Interviewer: The target is a sulfurtransferase from Riesia: MNELKKDLYKKDKEGFIKYPENWNQKVAFELAKLEGIELTMDHWKIINLIRKFYFKFGIFPKMRDLDEFLYKMYGNRLSSRKLYQLFPKNPIFQASKIAGLPKPTVCI

The starting binder is an 82-residue minibinder: SELEKEKDRLERIFDRSFDYFEDRQEELGEEIIRLKESAGDNPKKQKELKAAIKVFKDFNAFQQKFLKELDQRIEKIEELLA

Folding the sequences together gives this model.
Amino acid sequence: MNELKKDLYKKDKEGFIKYPENWNQKVAFELAKLEGIELTMDHWKIINLIRKFYFKFGIFPKMRDLDEFLYKMYGNRLSSRKLYQLFPKNPIFQASKIAGLPKPTVCI
Amino acid sequence: SELEKEKDRLERIFDRSFDYFEDRQEELGEEIIRLKESAGDNPKKQKELKAAIKVFKDFNAFQQKFLKELDQRIEKIEELLA
């Protein structure tokens, strides 16, 4: 039983989870820890935005458009520099990984 | 102040660089996808694919270093202004 539950959190070589339907906040914290990221409220805003956008449109937003979408959704703006500070390698790539979503097509 | 003007200049450079990197990553990624779709078992095409992946990796390393150094410069100015 515990081994089957561990299988539900299995990740590929790049850290994307195998079964996105089993994603929750606990899984998100563990994925973020592997990325070296301590989740804050601003991280969650981006994670929730990307999840909502992906489930609605089937694609990921561009990084340059995140500021406008965050403003529309939360009334807050985040600069490109703040996005970098939250997700230093790539905001879309790291946030989608932590959000339990499929690998973005631009990533290898 | 002169520090505030320099901070504004560096932040604009950060924003432009951030946009440029997104565009360039997209271009390099699309080239890799095209090569993967066309390469099959062809040794020449596989060599081209491997080279394109190396270019993509090297670009990402450059981007991370560039943005990190620029962010650190802006942080230093913010500390001086505090």

Where do they meet?

Designer: Two binder helices face a target surface running from Lys62, Met63 and Arg64, across Ser80, Arg81 and Tyr84, to the tail ending at Ile108. All structures and binding effects here are computed, not measured.

Interviewer: The first round is Phe56→Tyr, on helix 2. What happens?

Designer: It comes out ahead in the prediction and becomes the baseline. The ring still packs against target Ile108, while the added hydroxyl allows hydrogen bonds to the backbone of Val106 and Ile108, probably securing the tail.

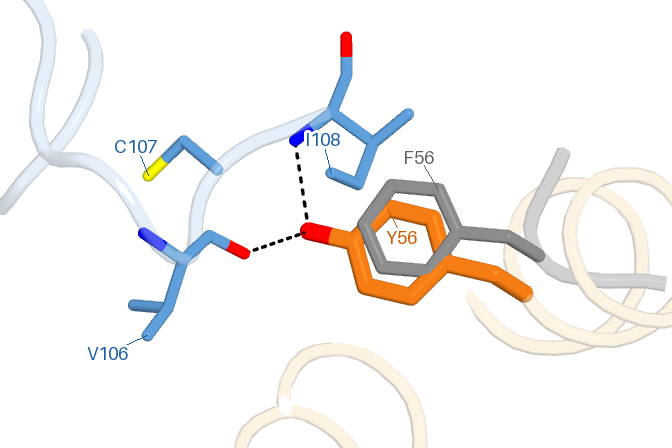
Phe56→Tyr beside target Val106, Cys107 and Ile108, with the old side chain gray, the new one orange and target residues blue. Throughout, dashed lines are the polar contacts of just the one model drawn; only those that persist from model to model count as bonds in the text.

Interviewer: What about Phe14→Arg, Asp19→Tyr, Glu26→Trp and Leu67→Phe?

Designer: They fall far behind in the prediction, with no reliable placement on the target. Binder Phe14 normally lies against target Ser80, Arg81 and Tyr84, where another positive charge could be unwelcome. Glu26's pairing with target Lys62 is also sacrificed, so the blame is uncertain.

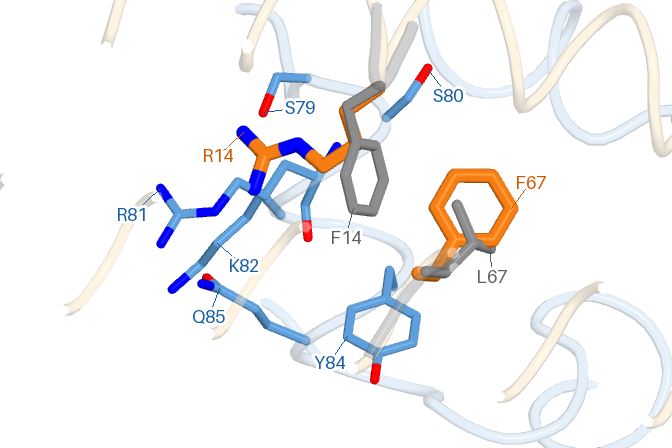
Phe14→Arg and Leu67→Phe, overlaid on the baseline pose near target Ser80, Arg81 and Tyr84.

Interviewer: And Glu75→Thr?

Designer: Predicted affinity is essentially unchanged, so the baseline stays. Glutamate only grazes target Arg81; threonine hydrogen-bonds to it without evident benefit.

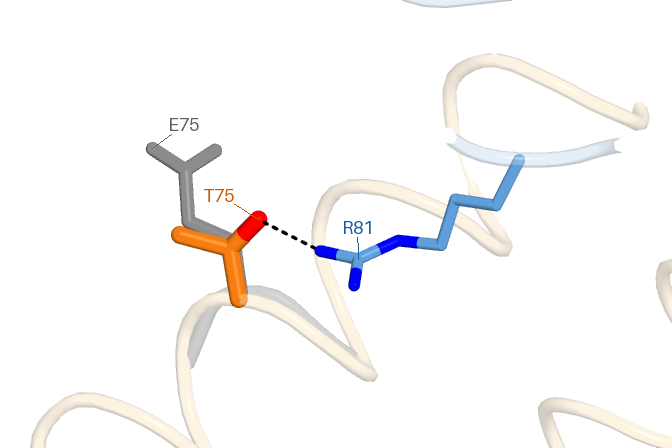
Glu75→Thr beside target Arg81.

Interviewer: Next come Glu22→Val, Asp23→Tyr, Lys68→Leu and Glu78→Asp.

Designer: These are expected to reduce affinity sharply. Binder positions 22 and 23 both lose salt bridges to target Arg64, the likeliest cause, and valine retains only packing on Met63. On helix 2, Asp78 still pairs with target Arg81, and position 68 remains marginal.

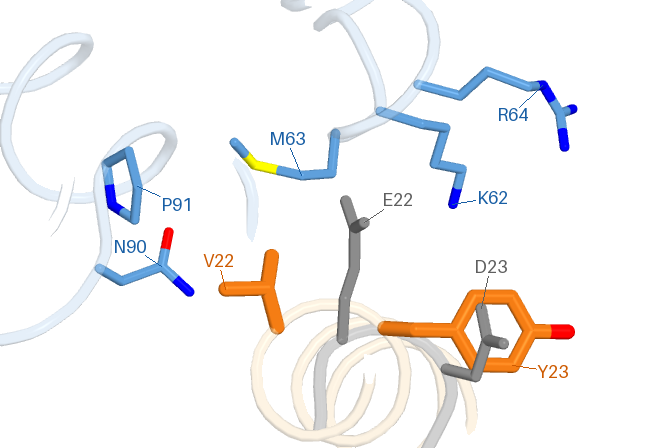
Glu22→Val and Asp23→Tyr near target Lys62, Met63 and Arg64.

Interviewer: How do Asp23→Thr and Ile32→Met fare?

Designer: The pair comes out behind in the prediction. Methionine packs on target Ile108 as isoleucine does, but threonine loses the salt bridge to Arg64, as does neighboring binder Glu22. Leaving that arginine without acidic partners may explain the setback.

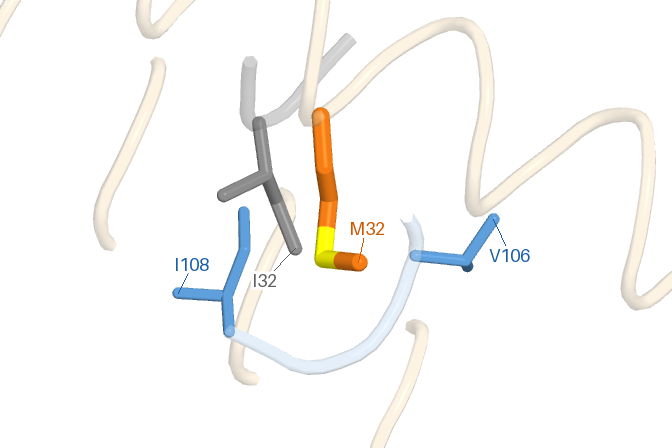
Ile32→Met near target Val106 and Ile108.

Interviewer: What does Glu26→Asp do?

Designer: It comes out level in the prediction and isn't kept. The shorter acid still reaches target Lys62. Binder Glu22 loses its bonds to target Arg64, which seems tolerable with Asp23 still there.

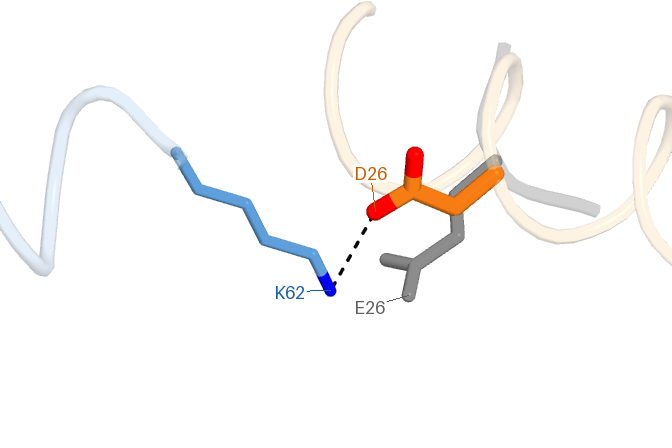
Glu26→Asp beside target Lys62.

Interviewer: And Phe18→Glu with Glu22→Tyr?

Designer: A large drop in affinity is expected. Binder Phe18 covers target Met63, Ser80, Leu83 and Pro91, a mostly nonpolar patch poorly suited to a charge; glutamate contacts only Ser80. Tyr22 keeps packing on Met63 but gives up glutamate's polar bonds. Either loss could matter.

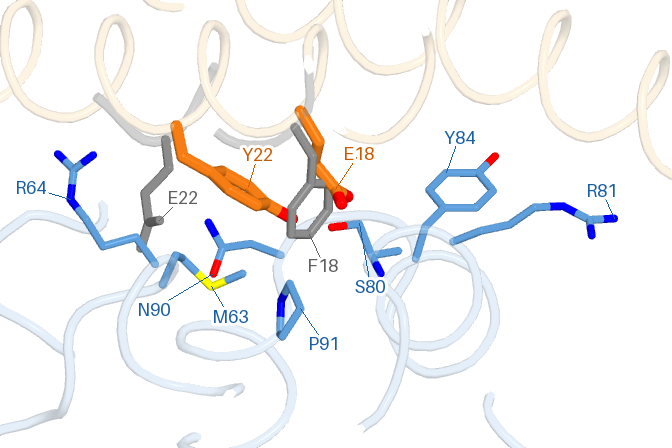
Phe18→Glu and Glu22→Tyr near target Met63, Arg64, Ser80 and Pro91.

Interviewer: Then Asp19→Leu and Tyr20→Ala?

Designer: They are expected to enhance affinity, and both enter the baseline. Where aspartate merely brushes target Arg64, leucine packs against it and Met63, plausibly outweighing binder Glu22's lost bonds to Arg64. Position 20 has no lasting target contact either way, though alanine favors helices and may contribute.

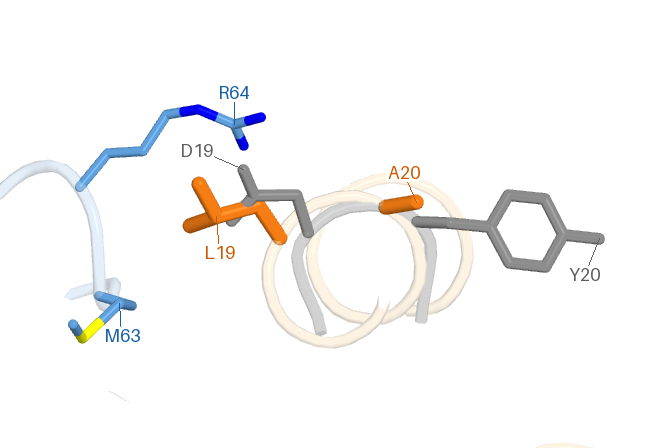
Asp19→Leu and Tyr20→Ala near target Met63 and Arg64.

Interviewer: What follows from Ile32→Leu and Ile74→Asn?

Designer: The prediction puts them behind. Leucine largely loses isoleucine's packing on target Ile108, suggesting that shape matters there. Asparagine still rests on target Arg81, but offers less nonpolar surface to its long side chain.

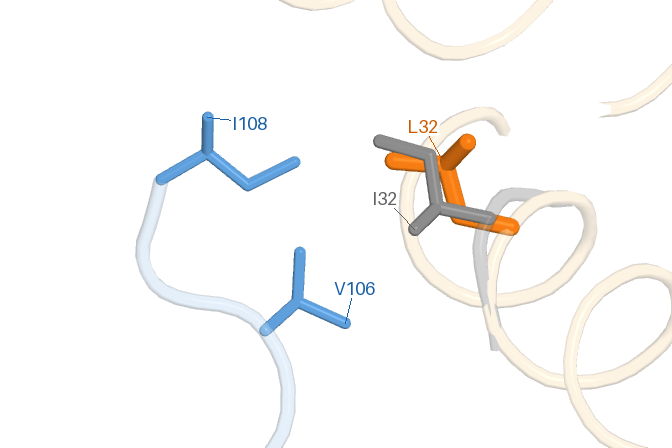
Ile32→Leu near target Val106 and Ile108.

Interviewer: And Ile33→Lys?

Designer: Expected affinity holds steady, and so does the baseline. Isoleucine packs on target Thr105 and Val106, whereas lysine just skims Thr105, so that packing appears dispensable.

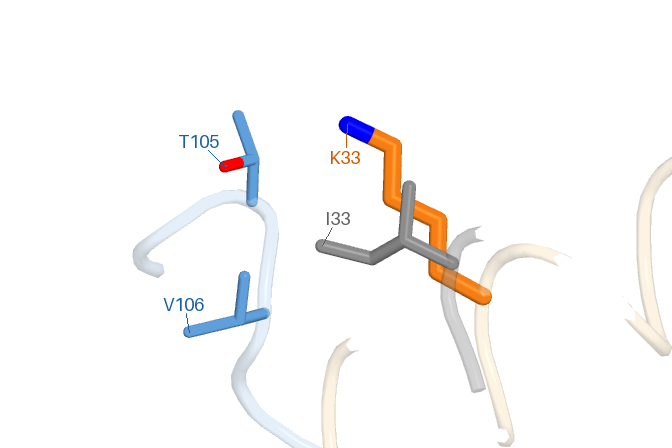
Ile33→Lys beside target Thr105 and Val106.

Interviewer: How about Leu19→Met and Glu22→Leu?

Designer: Together they are expected to reduce affinity. Methionine gives up leucine's close fit against target Met63 and Arg64. Leu22 touches Met63 but cannot reproduce glutamate's hydrogen bond to its backbone, and loses contact with Lys62.

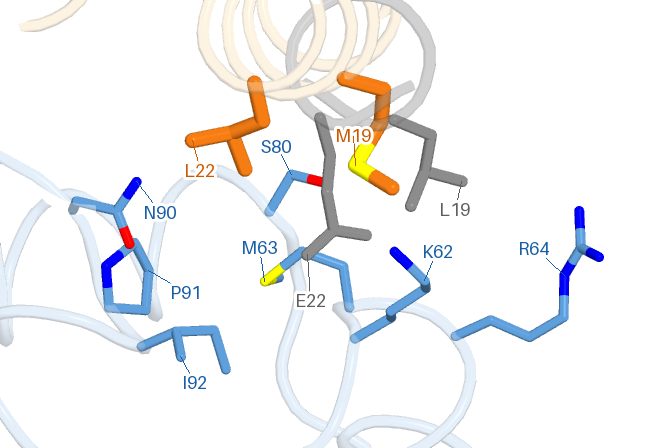
Glu22→Leu and Leu19→Met near target Lys62, Met63 and Arg64.

Interviewer: Take Phe14→Met, Leu19→Val, Asp71→Pro and Glu75→Ile.

Designer: That variant comes out far behind, with no dependable predicted complex. It removes Phe14's ring and the acid at binder position 71, which pairs with target Arg81, packs on Tyr84 and hydrogen-bonds to Gln85. Proline may also distort helix 2.

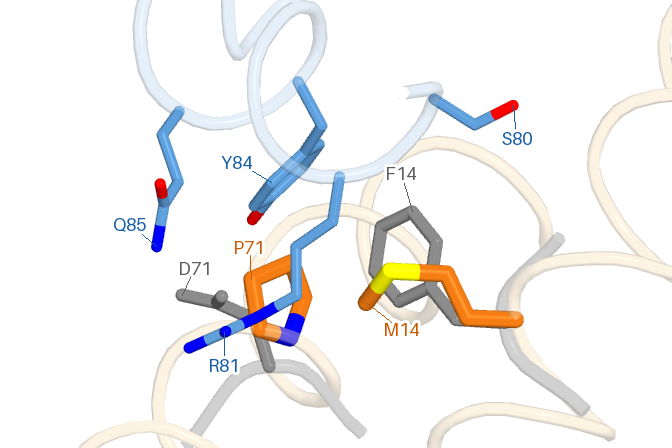
Phe14→Met and Asp71→Pro, overlaid on the baseline pose near target Arg81, Tyr84 and Gln85.

Interviewer: What of Asp15→Leu and Asp71→Glu?

Designer: They are expected to reduce affinity greatly, and the binder's position again becomes uncertain. Glutamate keeps the charge, but may be too long for Asp71's place among target Arg81, Tyr84 and Gln85. Asp15 makes only glancing contact with target Ser80 and Arg81, yet its replacement could also be responsible.

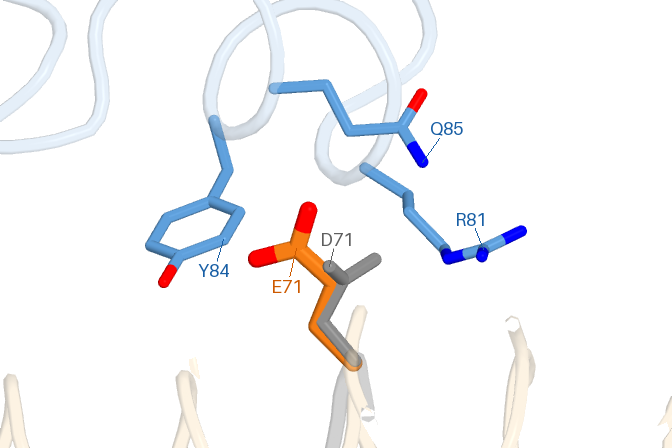
Asp71→Glu, overlaid on the baseline pose near target Arg81, Tyr84 and Gln85.

Interviewer: Now Leu19→Lys, Gly29→Ala, Leu49→Tyr and Asn60→Met?

Designer: This set comes out ahead in the prediction and forms the new baseline. Lys19 packs on target Arg64 and hydrogen-bonds to it through a backbone contact, while binder Glu22 regains its salt bridge there. Ala29's methyl group packs on target Val106 and Ile108, where glycine offers almost nothing. Position 49 stays off the interface, and position 60 only grazes target Asn90. No single substitution can claim the gain.

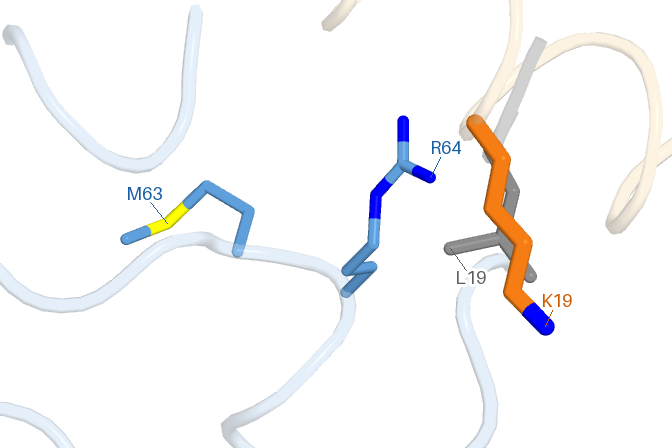
Leu19→Lys beside target Met63 and Arg64.

Interviewer: And Tyr56→Arg?

Designer: Predicted affinity falls steeply. Arginine still hydrogen-bonds to the backbone of target Val106 and packs on Cys107, but loses both the hydrogen bond and the packing with Ile108. Binder Lys19 also lets go of target Arg64. The tail apparently prefers a ring to a flexible, charged chain.

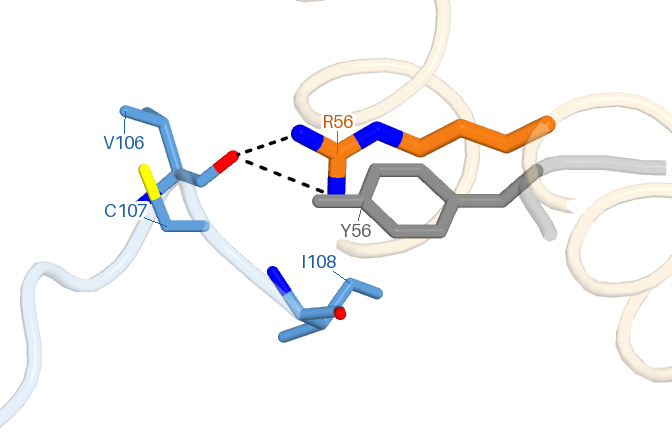
Tyr56→Arg beside target Val106, Cys107 and Ile108.

Interviewer: What happens with Phe18→Tyr, Gln25→Met, Glu26→Asp and Leu67→Lys?

Designer: They land far behind in the prediction. Tyr18 trades target Leu83 and Pro91 for Tyr84, perhaps because its hydroxyl suits that patch poorly. Met25 loses glutamine's hydrogen bond to the target's Val106 backbone. Asp26, tolerated alone earlier, now scarcely reaches target Lys62, while Lys67 still packs on Tyr84.

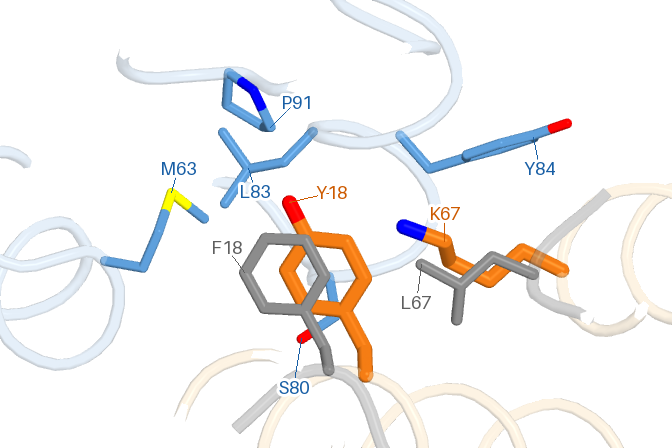
Phe18→Tyr and Leu67→Lys near target Met63, Leu83, Tyr84 and Pro91.

Interviewer: And Phe14→Tyr, Glu26→Pro, Ile33→Gly and Lys68→Glu?

Designer: A severe loss of affinity is expected, with no trustworthy binding arrangement. Proline removes the salt bridge to target Lys62 and, like glycine, can destabilize helix 1. Tyrosine's hydroxyl might crowd target Ser80, Arg81 or Tyr84, but these effects can't be separated. Binder positions 33 and 68 have little contact to lose.

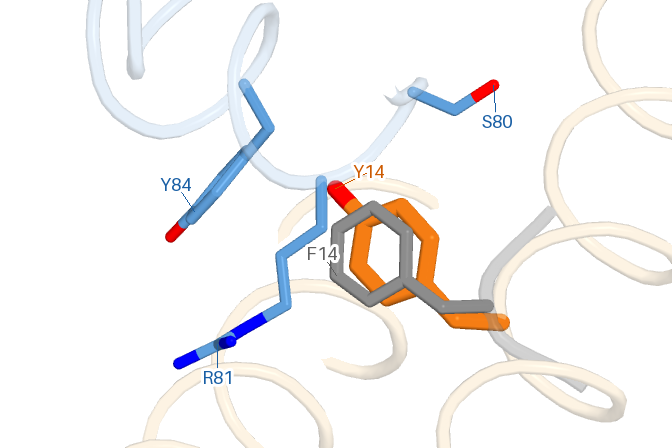
Phe14→Tyr, overlaid on the baseline pose near target Ser80, Arg81 and Tyr84.

Interviewer: Which design is best overall?

Designer: The one carrying Asp19→Lys, Tyr20→Ala, Gly29→Ala, Leu49→Tyr, Phe56→Tyr and Asn60→Met. It comes out far ahead of the start in the prediction, with a confidently modelled interface: SELEKEKDRLERIFDRSFKAFEDRQEELAEEIIRLKESAGDNPKKQKEYKAAIKVYKDFMAFQQKFLKELDQRIEKIEELLA

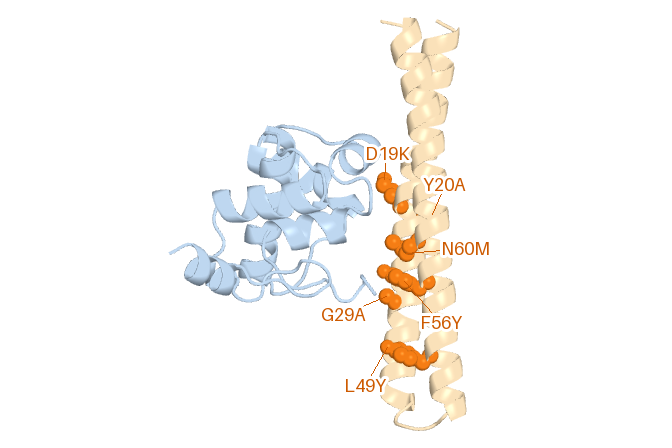
The final complex, with the target pale blue, the binder pale orange and side chains differing from the start as orange spheres.

Interviewer: So what does this target want from a binder?

Designer: The predictions favor aromatic packing bordered by acids. Binder Phe14 and Leu67 cover target Tyr84, and Phe18 covers the patch around Met63. Binder Glu11, Asp71 and Glu78 pair with target Arg81, Glu22 and Asp23 with Arg64, and Glu26 with Lys62. At position 19, leucine or lysine packed against target Arg64 features in the improved designs.

At the target's tail, the predictions favor binder Tyr56, whose ring and hydroxyl provide packing and backbone hydrogen bonds, supported by Gln25, Ala29 and Ile32. Positions 33 and 75 look more forgiving.

They disfavor arginine at 56. Less certainly, since these substitutions come in groups, they argue against replacing Phe14, Phe18 or Asp71, removing the acids at 22 and 23, and putting proline in either helix.